The target is a bacterial DUF4136 domain-containing protein, possibly represented here by a single domain. The binding site lies across several of its β-strands and the adjoining loops.

Target sequence: MADDFACTLLTAEETQAVQGEPFKSAKPSQKITGDLMVSQCYFELPTTVNSIVLTVTRKGEGGRDPSQSWRDIFHREESGRKKEEKEEKEPLKIEGIGDEAFWTGTRVGGALYVLKGNSYIRISVGGAGDQTQKIEKSKALAESVLKRL

Starting design, a 68-residue minibinder: SLRRVVAYNLGIKVSDIKRLEQIGKNEYILDLALTDKGGKIEKMTVEANIFLSKKDPYEAFIDVPRIN

Co-folded model of the target and the binder:
């Protein structure tokens, strides 16, 4: 059976409040075992393009600390070379949620990453809207998720 | 085709997709070459989750995680 932990962290009422529709299904998928416990949930909304993906990364038994994985992703500036060659790719720091948060955006999509304690989450929100609107929707959903971590 | 669905839902041309390779049930590698306003080509490789609509063959949710 697939790990369904991420699917327990949002309710249909919460997706209705943010996206205008309650999800009609919550499908767990992709589990990486070993050092990290990675749970993913696809919250399918009636309008498919408005759907949501949530990923939760937690420490596995005997595994490495998710905070180290977080530092490897968002605090790799010690290598130096990425700062100069990819300034448009730098994650945008988001204030006011979790212990630390970043928006990672490209021309074709983005997601909000939030660190809380010894876990971090990733939220991808579909639908219309510019980056500012997507960030605000993602923050609202993340607030709900963090209450249940 | 899947390339057409992906291009439509990302708002890009089919020709902008240089590689679309399935690596899991809903997981794909996308190599894109996108033209900006100045005519310069921006190349990127991204992992994507693609979830197709059962109701509309042209509709999909495309979740694009971090750039590799």
């Amino acid at each position: 059976m697939a790990d369904d932990f991420a699917c327990t962290l949002l309710t249909a009422e919460e997706t209705q409040a943010v996206q205008g529709e309650p999800f009609k299904s919550a499908k767990p998928s992709q589990k990486i075992t070993g050092d990290l416990m990675v749970s993913q949930c696809y919250f399918e909304l009636p309008t498919t393009v408005n759907s949501i993906v949530l990923t939760v990364t937690r420490k596995g038994e005997g595994g490495r600390d998710p905070s180290q994985s977080w530092r490897d992703i968002f605090h790799r500036e010690e290598s130096g070379r990425k700062k100069e060659e990819k300034e448009e790719k730098e994650p945008l720091k988001i204030e006011g949620i979790g212990d630390e948060a970043f928006w990672t955006g490209t021309r074709v999509g983005g997601a909000l990453y939030v660190l809380k304690g010894n876990s971090y989450i990733r939220i991808s929100v579909g639908g219309a809207g510019d980056q500012t609107q997507k960030i605000e929707k993602s923050k609202a959903l993340a607030e709900s998720v963090l209450k249940r971590l | 085709s899947l390339r057409r669905v992906v291009a439509y839902n990302l708002g890009i041309k089919v020709s902008d997709i240089k590689r679309l390779e399935q690596i899991g049930k809903n997981e794909y590698i996308l190599d894109l070459a996108l033209t900006d306003k100045g005519g310069k080509i921006e190349k990127m490789t991204v992992e994507a989750n693609i979830f197709l609509s059962k109701k509309d063959p042209y509709e999909a949710f495309i979740d694009v995680p971090r750039i590799n």

At the outset, the binder's fourth strand runs across the site, placing F61, D63, V64 and P65 against the target, while its first helix and second strand meet the target loop bearing R107 and V108. All structures and changes in binding described here are computed predictions, and none has been checked by experiment. Each candidate is made from, and compared with, the best design so far, called the template.

The first candidate, L52→I in the binder's third strand, is predicted to be tolerated, with no clear change in binding. Leucine only grazes target T48 and isoleucine makes no lasting contact, so the position appears to contribute little. The starting design remains the template.

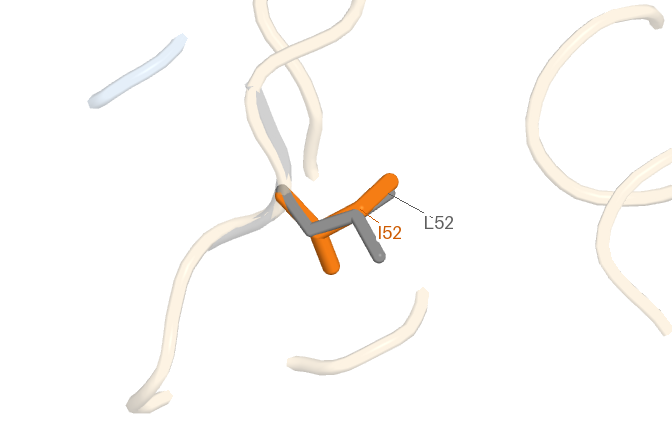
Close-up of L52→I, with the old side chain gray and the new one orange; target residues, otherwise blue, are too distant to be drawn. In every panel, a dashed line is a polar contact in that particular model; the text counts only contacts that most of the models share.

P65→I, in the fourth strand, is predicted to boost binding. Proline rests against target R122, whereas isoleucine only brushes R122 and Y113. Binder V64 gains target G109, but binder L32 loses target V108, and binder F61 loses target Y42 and V53. These contacts do not explain the gain; one possibility is that the strand forms more regularly without proline's constrained backbone. I65 is carried forward.

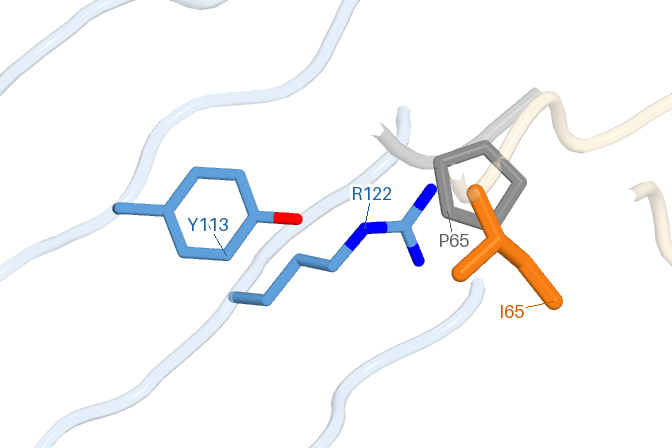
P65→I is shown with target Y113 and R122.

The loop mutation S53→T is predicted to be highly damaging and is discarded. Both side chains lie against target T48, and binder F61 even recovers target Y42 and V53, so the contacts leave the result unexplained. Threonine's branch close to the backbone may suit this loop poorly.

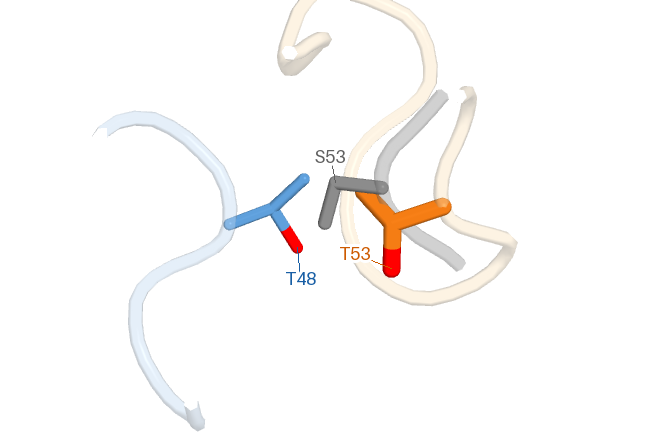
S53→T is shown beside target T48.

Together, N49→Q in the third strand and L-terminal-loop neighbour I67→L are expected to help. Asparagine scarcely reaches target Q40, while glutamine, one methylene longer, forms a hydrogen bond to it. Leucine gives up the contact that isoleucine makes with target T106. Elsewhere, binder L32 returns to target V108, and binder F61 to target Y42 and V53. The hydrogen bond is a plausible contributor, but neither mutation is tested alone. Both enter the template.

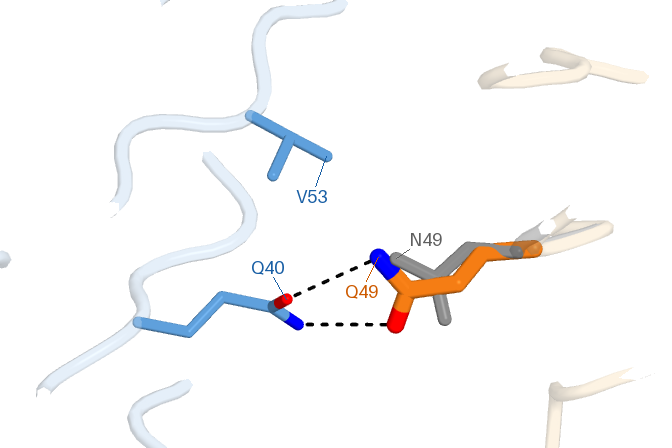
N49→Q is shown with target Q40 and V53.

For R66→N, in the fourth strand, the predicted effect is neutral. Arginine leans on target T106; asparagine keeps that contact, adds target G105, and hydrogen bonds to T106 and the backbone of G109. Binder I65 meanwhile loses target R122. The new polar bonds may do little more than replace bonds to water, and the template keeps R66.

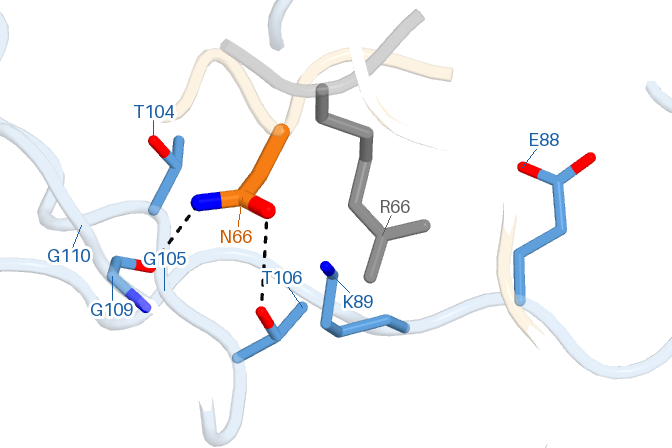
R66→N is shown among target residues including G105, T106 and G109.

Pairing F61→Y in the fourth strand with L67→Q in the terminal loop is predicted to diminish binding. Phenylalanine occupies a pocket formed by target Y42, T48, S51, I52, V53, S124, V125 and G126. Tyrosine hydrogen bonds to S124 but no longer touches I52, and glutamine makes only glancing contact with target T106. Binder E42 gains a salt bridge to target R107, while binder L10, D63 and I65 lose packing against target V108, S124 and R122, respectively. The hydroxyl may unsettle a close fit, although the two mutations cannot be separated. Neither is kept.

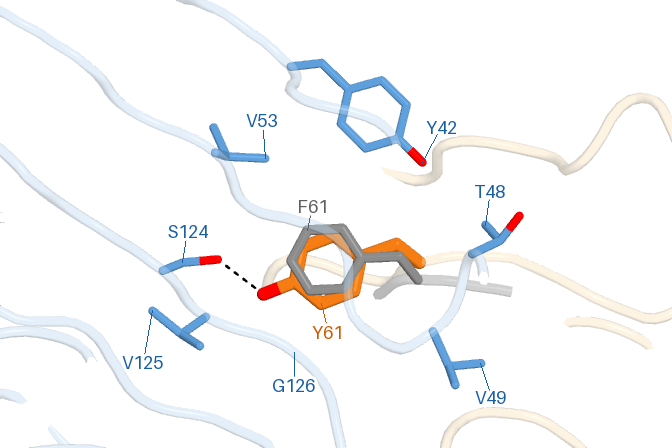
F61→Y is shown with target residues including Y42, T48, V53 and S124.

V64→F, also in the fourth strand, is predicted to destabilize the complex severely. Phenylalanine retains valine's contact with target V108 and its backbone hydrogen bond to target R122, and it touches G109 as well. However, its binder neighbours D63 and I65 lose their packing against target S124 and R122, which suggests that the ring is accommodated at the expense of the surrounding strand. Valine stays.

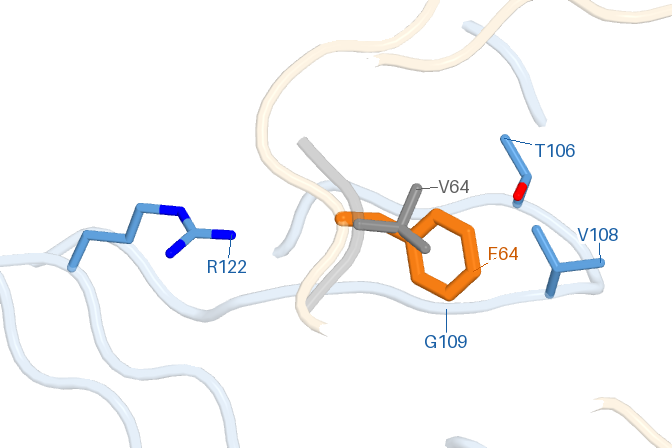
V64→F is shown with target T106, V108, G109 and R122.

At the adjacent position, D63→M is expected to hurt. Aspartate sits against target V53 and S124, forming a salt bridge with R122 and a hydrogen bond with S124. Methionine preserves only the packing, and the backbone bond from binder V64 to target R122 also disappears. Nonpolar contact seems a poor substitute for these polar interactions, and the mutation is dropped.

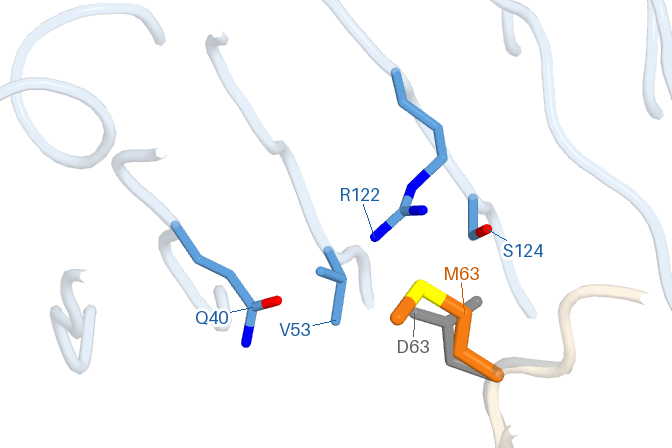
D63→M is shown with target Q40, V53, R122 and S124.

In the first helix, L10→F has a strongly negative predicted effect and is not retained. Leucine and phenylalanine both contact target V108, so no lost interaction accounts for the outcome. A larger, more rigid side chain may fit badly where the helix meets the target loop.

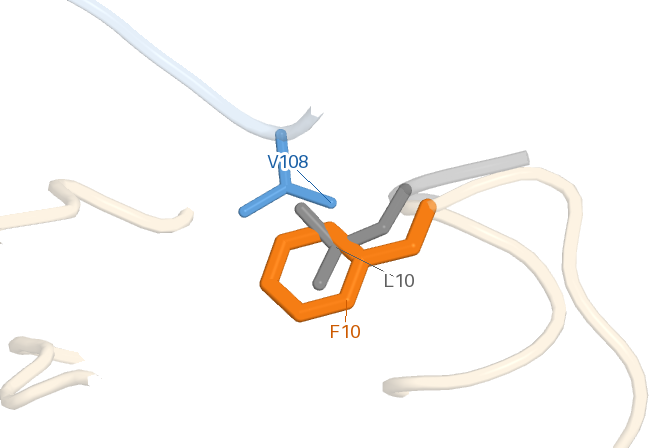
L10→F is shown beside target V108.

The candidate carrying D63→N is predicted to diminish binding. Asparagine has nearly the shape of aspartate, still touches target V53, and hydrogen bonds to target R122 and S124, but it cannot form the salt bridge. Binder I65 also loses contact with R122. Taken with the methionine result, this suggests that the negative charge itself matters. The template keeps D63.

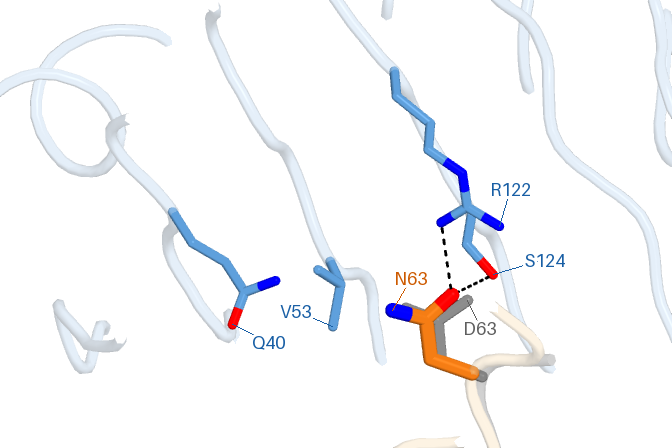
D63→N is shown with target Q40, V53, R122 and S124.

L10→W is expected to hurt greatly. Tryptophan loses leucine's contact with target V108 without finding a stable replacement, and the binder adopts a different pose. Both aromatic replacements therefore point to limited room at this helix position, and leucine is retained.

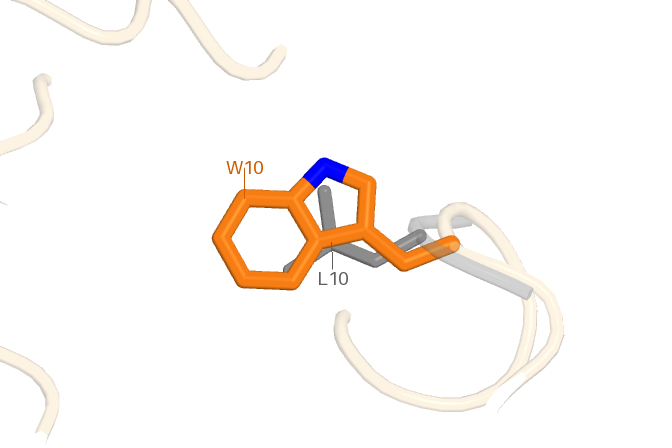
L10→W is shown with the previous binder superimposed on the new pose and no target residue near enough to draw.

V46→F, in the third strand, is predicted to be advantageous. Valine has no persistent contact with the target, whereas phenylalanine reaches target T106 and V108. The ring probably fills an open space and covers the nonpolar parts of those side chains, outweighing the loss of contact between binder D63 and target V53. F46 joins the template.

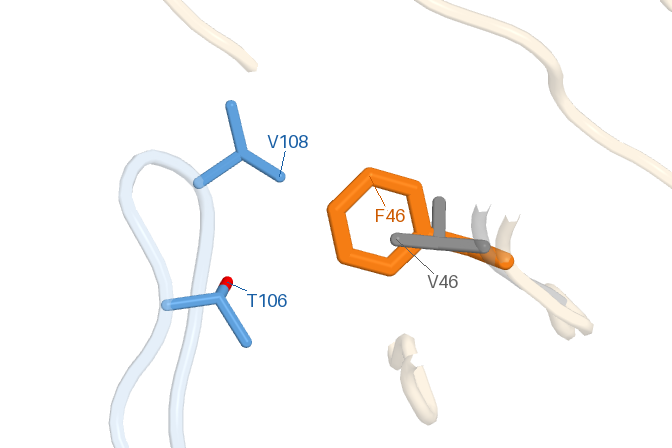
V46→F is shown with target T106 and V108.

Further along that strand, F51→Y is predicted to be tolerated without clear benefit. Phenylalanine lies against target Y42 and V53, while tyrosine keeps only Y42, and binder F61 loses target S124. The surviving aromatic contact may be enough to maintain the fit. The template is unchanged.

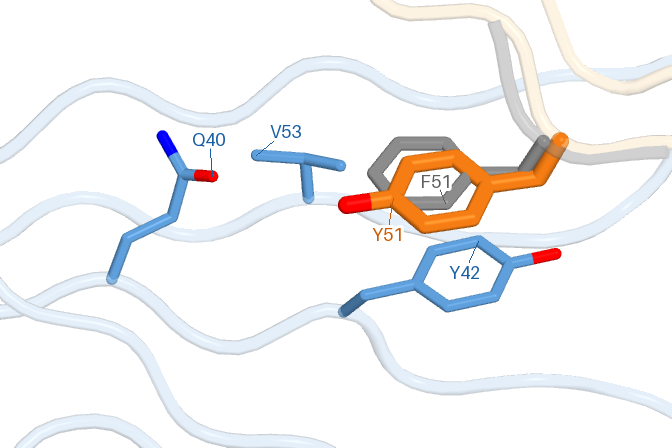
F51→Y is shown with target Q40, Y42 and V53.

E27→D, in the second strand, is expected to make little difference and is not adopted. Glutamate forms a salt bridge with target K31 that the shorter aspartate does not sustain. This ion pair appears dispensable, as is common for salt bridges exposed to water.

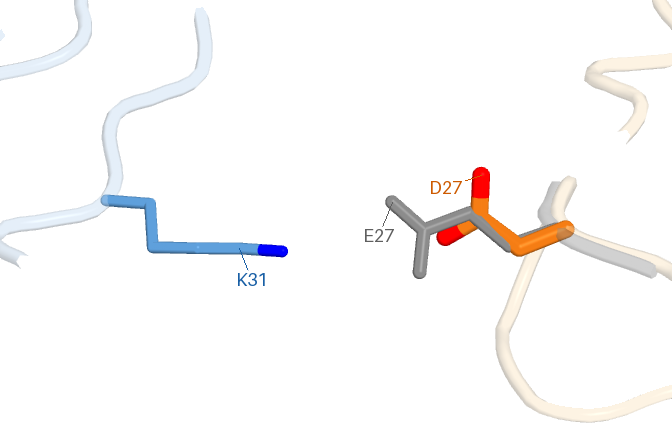
E27→D is shown beside target K31.

With D36→Q, also in the second strand, predicted binding stays about the same. Either side chain only skims target R107, so the negative charge seems to add little despite the nearby arginine. D36 remains in place.

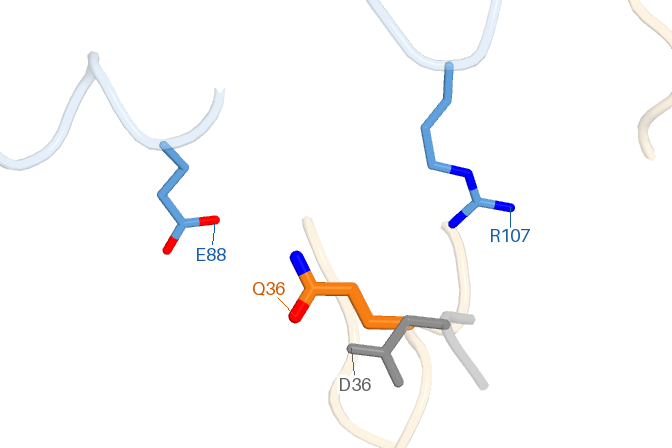
D36→Q is shown with target E88 and R107.

The combination of Y58→D in a loop and I65→E in the fourth strand has a neutral predicted effect. Binder position 58 has no steady partner on the target in either form. Glutamate exchanges isoleucine's contact with target R122 for a hydrogen bond to target Y113. This fits the idea that the earlier gain at position 65 comes from removing proline, although the paired mutations could mask one another. Neither is carried forward.

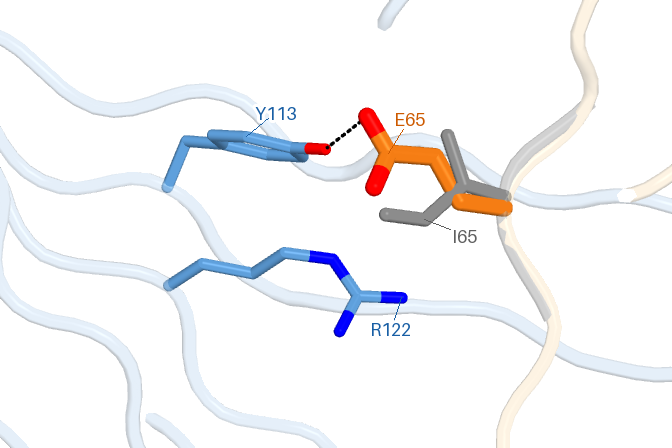
I65→E is shown with target Y113 and R122.

K55→M in a loop, combined with A60→L in the fourth strand, is predicted to be very damaging. Methionine removes a positive charge close to target K24, and leucine loses alanine's light touch on target T48 and V49; neither new residue holds a contact. The pose shifts, separating binder F51, F61 and V64 from target V53, S124 and G109, respectively. Relieving charge repulsion would ordinarily be favorable, so added bulk at position 60 is a possible cause, but it is not isolated. Both mutations are discarded.

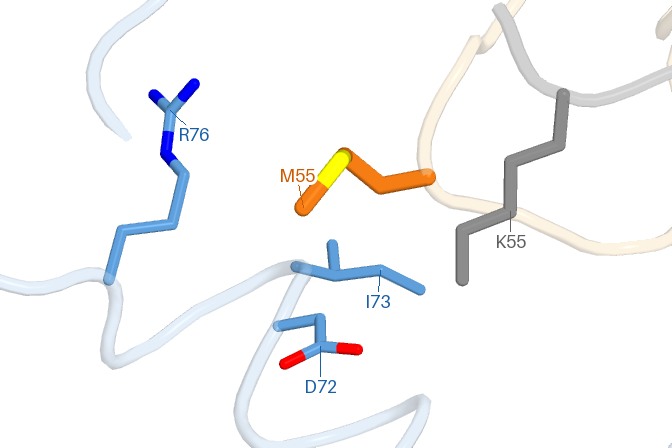
K55→M is shown with target D72, I73 and R76, with the previous binder superimposed on the new pose.

Introducing S53→L in the loop and F61→I in the fourth strand is predicted to destabilize the complex greatly. In the template, serine touches target T48 and phenylalanine fills the neighbouring pocket. The candidate cannot be placed reliably on the target, so its contacts are unknown. Losing the ring and enlarging the loop residue are both plausible causes, and neither change is kept.

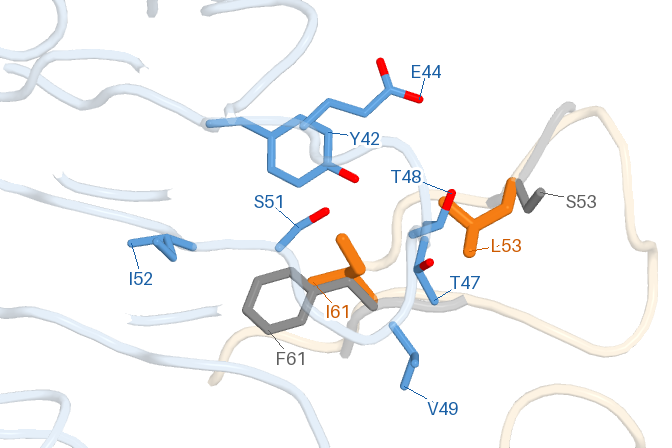
F61→I and S53→L are shown with the candidate overlaid on the template's pose, among target residues including Y42, T48, S51 and I52.

For Y8→K in the first helix together with F51→Y in the third strand, the predicted effect is strongly negative. Neither residue at binder position 8 engages the target steadily. Y51 retains phenylalanine's contacts with target Y42 and V53 and hydrogen bonds to target Q40, while binder Q49 loses its own bond to Q40. Binder L10 and F46 lose target V108 and T106, respectively, although binder M44, F61 and D63 gain target T106, V125 and V53. Because F51→Y alone is tolerated, Y8→K is implicated, alone or in combination, perhaps through disturbed packing of the helix within the binder. The template stands.

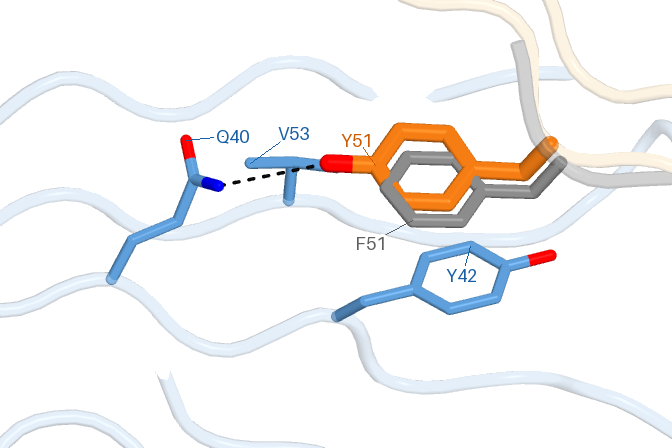
F51→Y is shown alongside target Q40, Y42 and V53.

The best design overall carries V46→F, N49→Q, P65→I and I67→L. It is predicted to bind far better than the starting design, and its interface is modelled with confidence.

Final sequence: SLRRVVAYNLGIKVSDIKRLEQIGKNEYILDLALTDKGGKIEKMTFEAQIFLSKKDPYEAFIDVIRLN

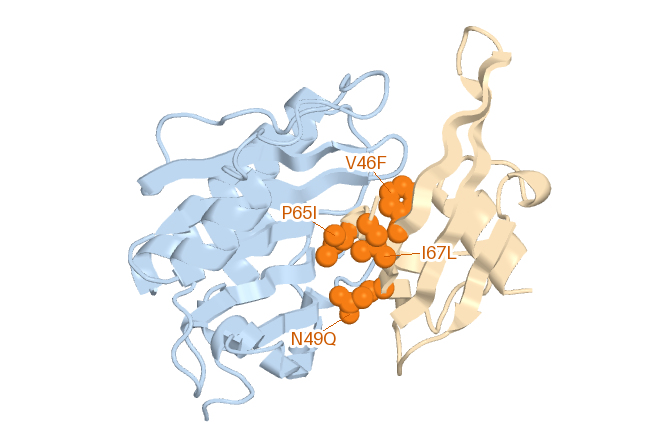
The final complex is shown with the target pale blue, the binder pale orange and the side chains that differ from the start as orange spheres.

Against this target, the predictions favor a binder whose fourth strand carries the core of the interface. Binder F61 fills the pocket around target Y42, T48, V53 and S124; both candidates that replace it fare worse, though each bears another mutation. Binder position 63 is best served by a negatively charged aspartate facing target R122 and S124, position 64 by a compact valine, and position 65 apparently by a residue other than proline. In the third strand, the favored pattern is phenylalanine at 46 reaching target T106 and V108, an aromatic ring at 51 against target Y42, and possibly glutamine at 49 to reach target Q40.

Around target V108, the value of bulk depends on where it is placed: a ring is predicted to help at binder position 46, where valine falls short of the target, and to hurt sharply at positions 10 and 64, where aliphatic side chains already touch it. The predictions also favor keeping serine at binder position 53 and, less certainly, tyrosine at 8 and alanine at 60. The changes tried at binder positions 27, 36, 52 and 66 offer no clear predicted benefit, even where they add hydrogen bonds.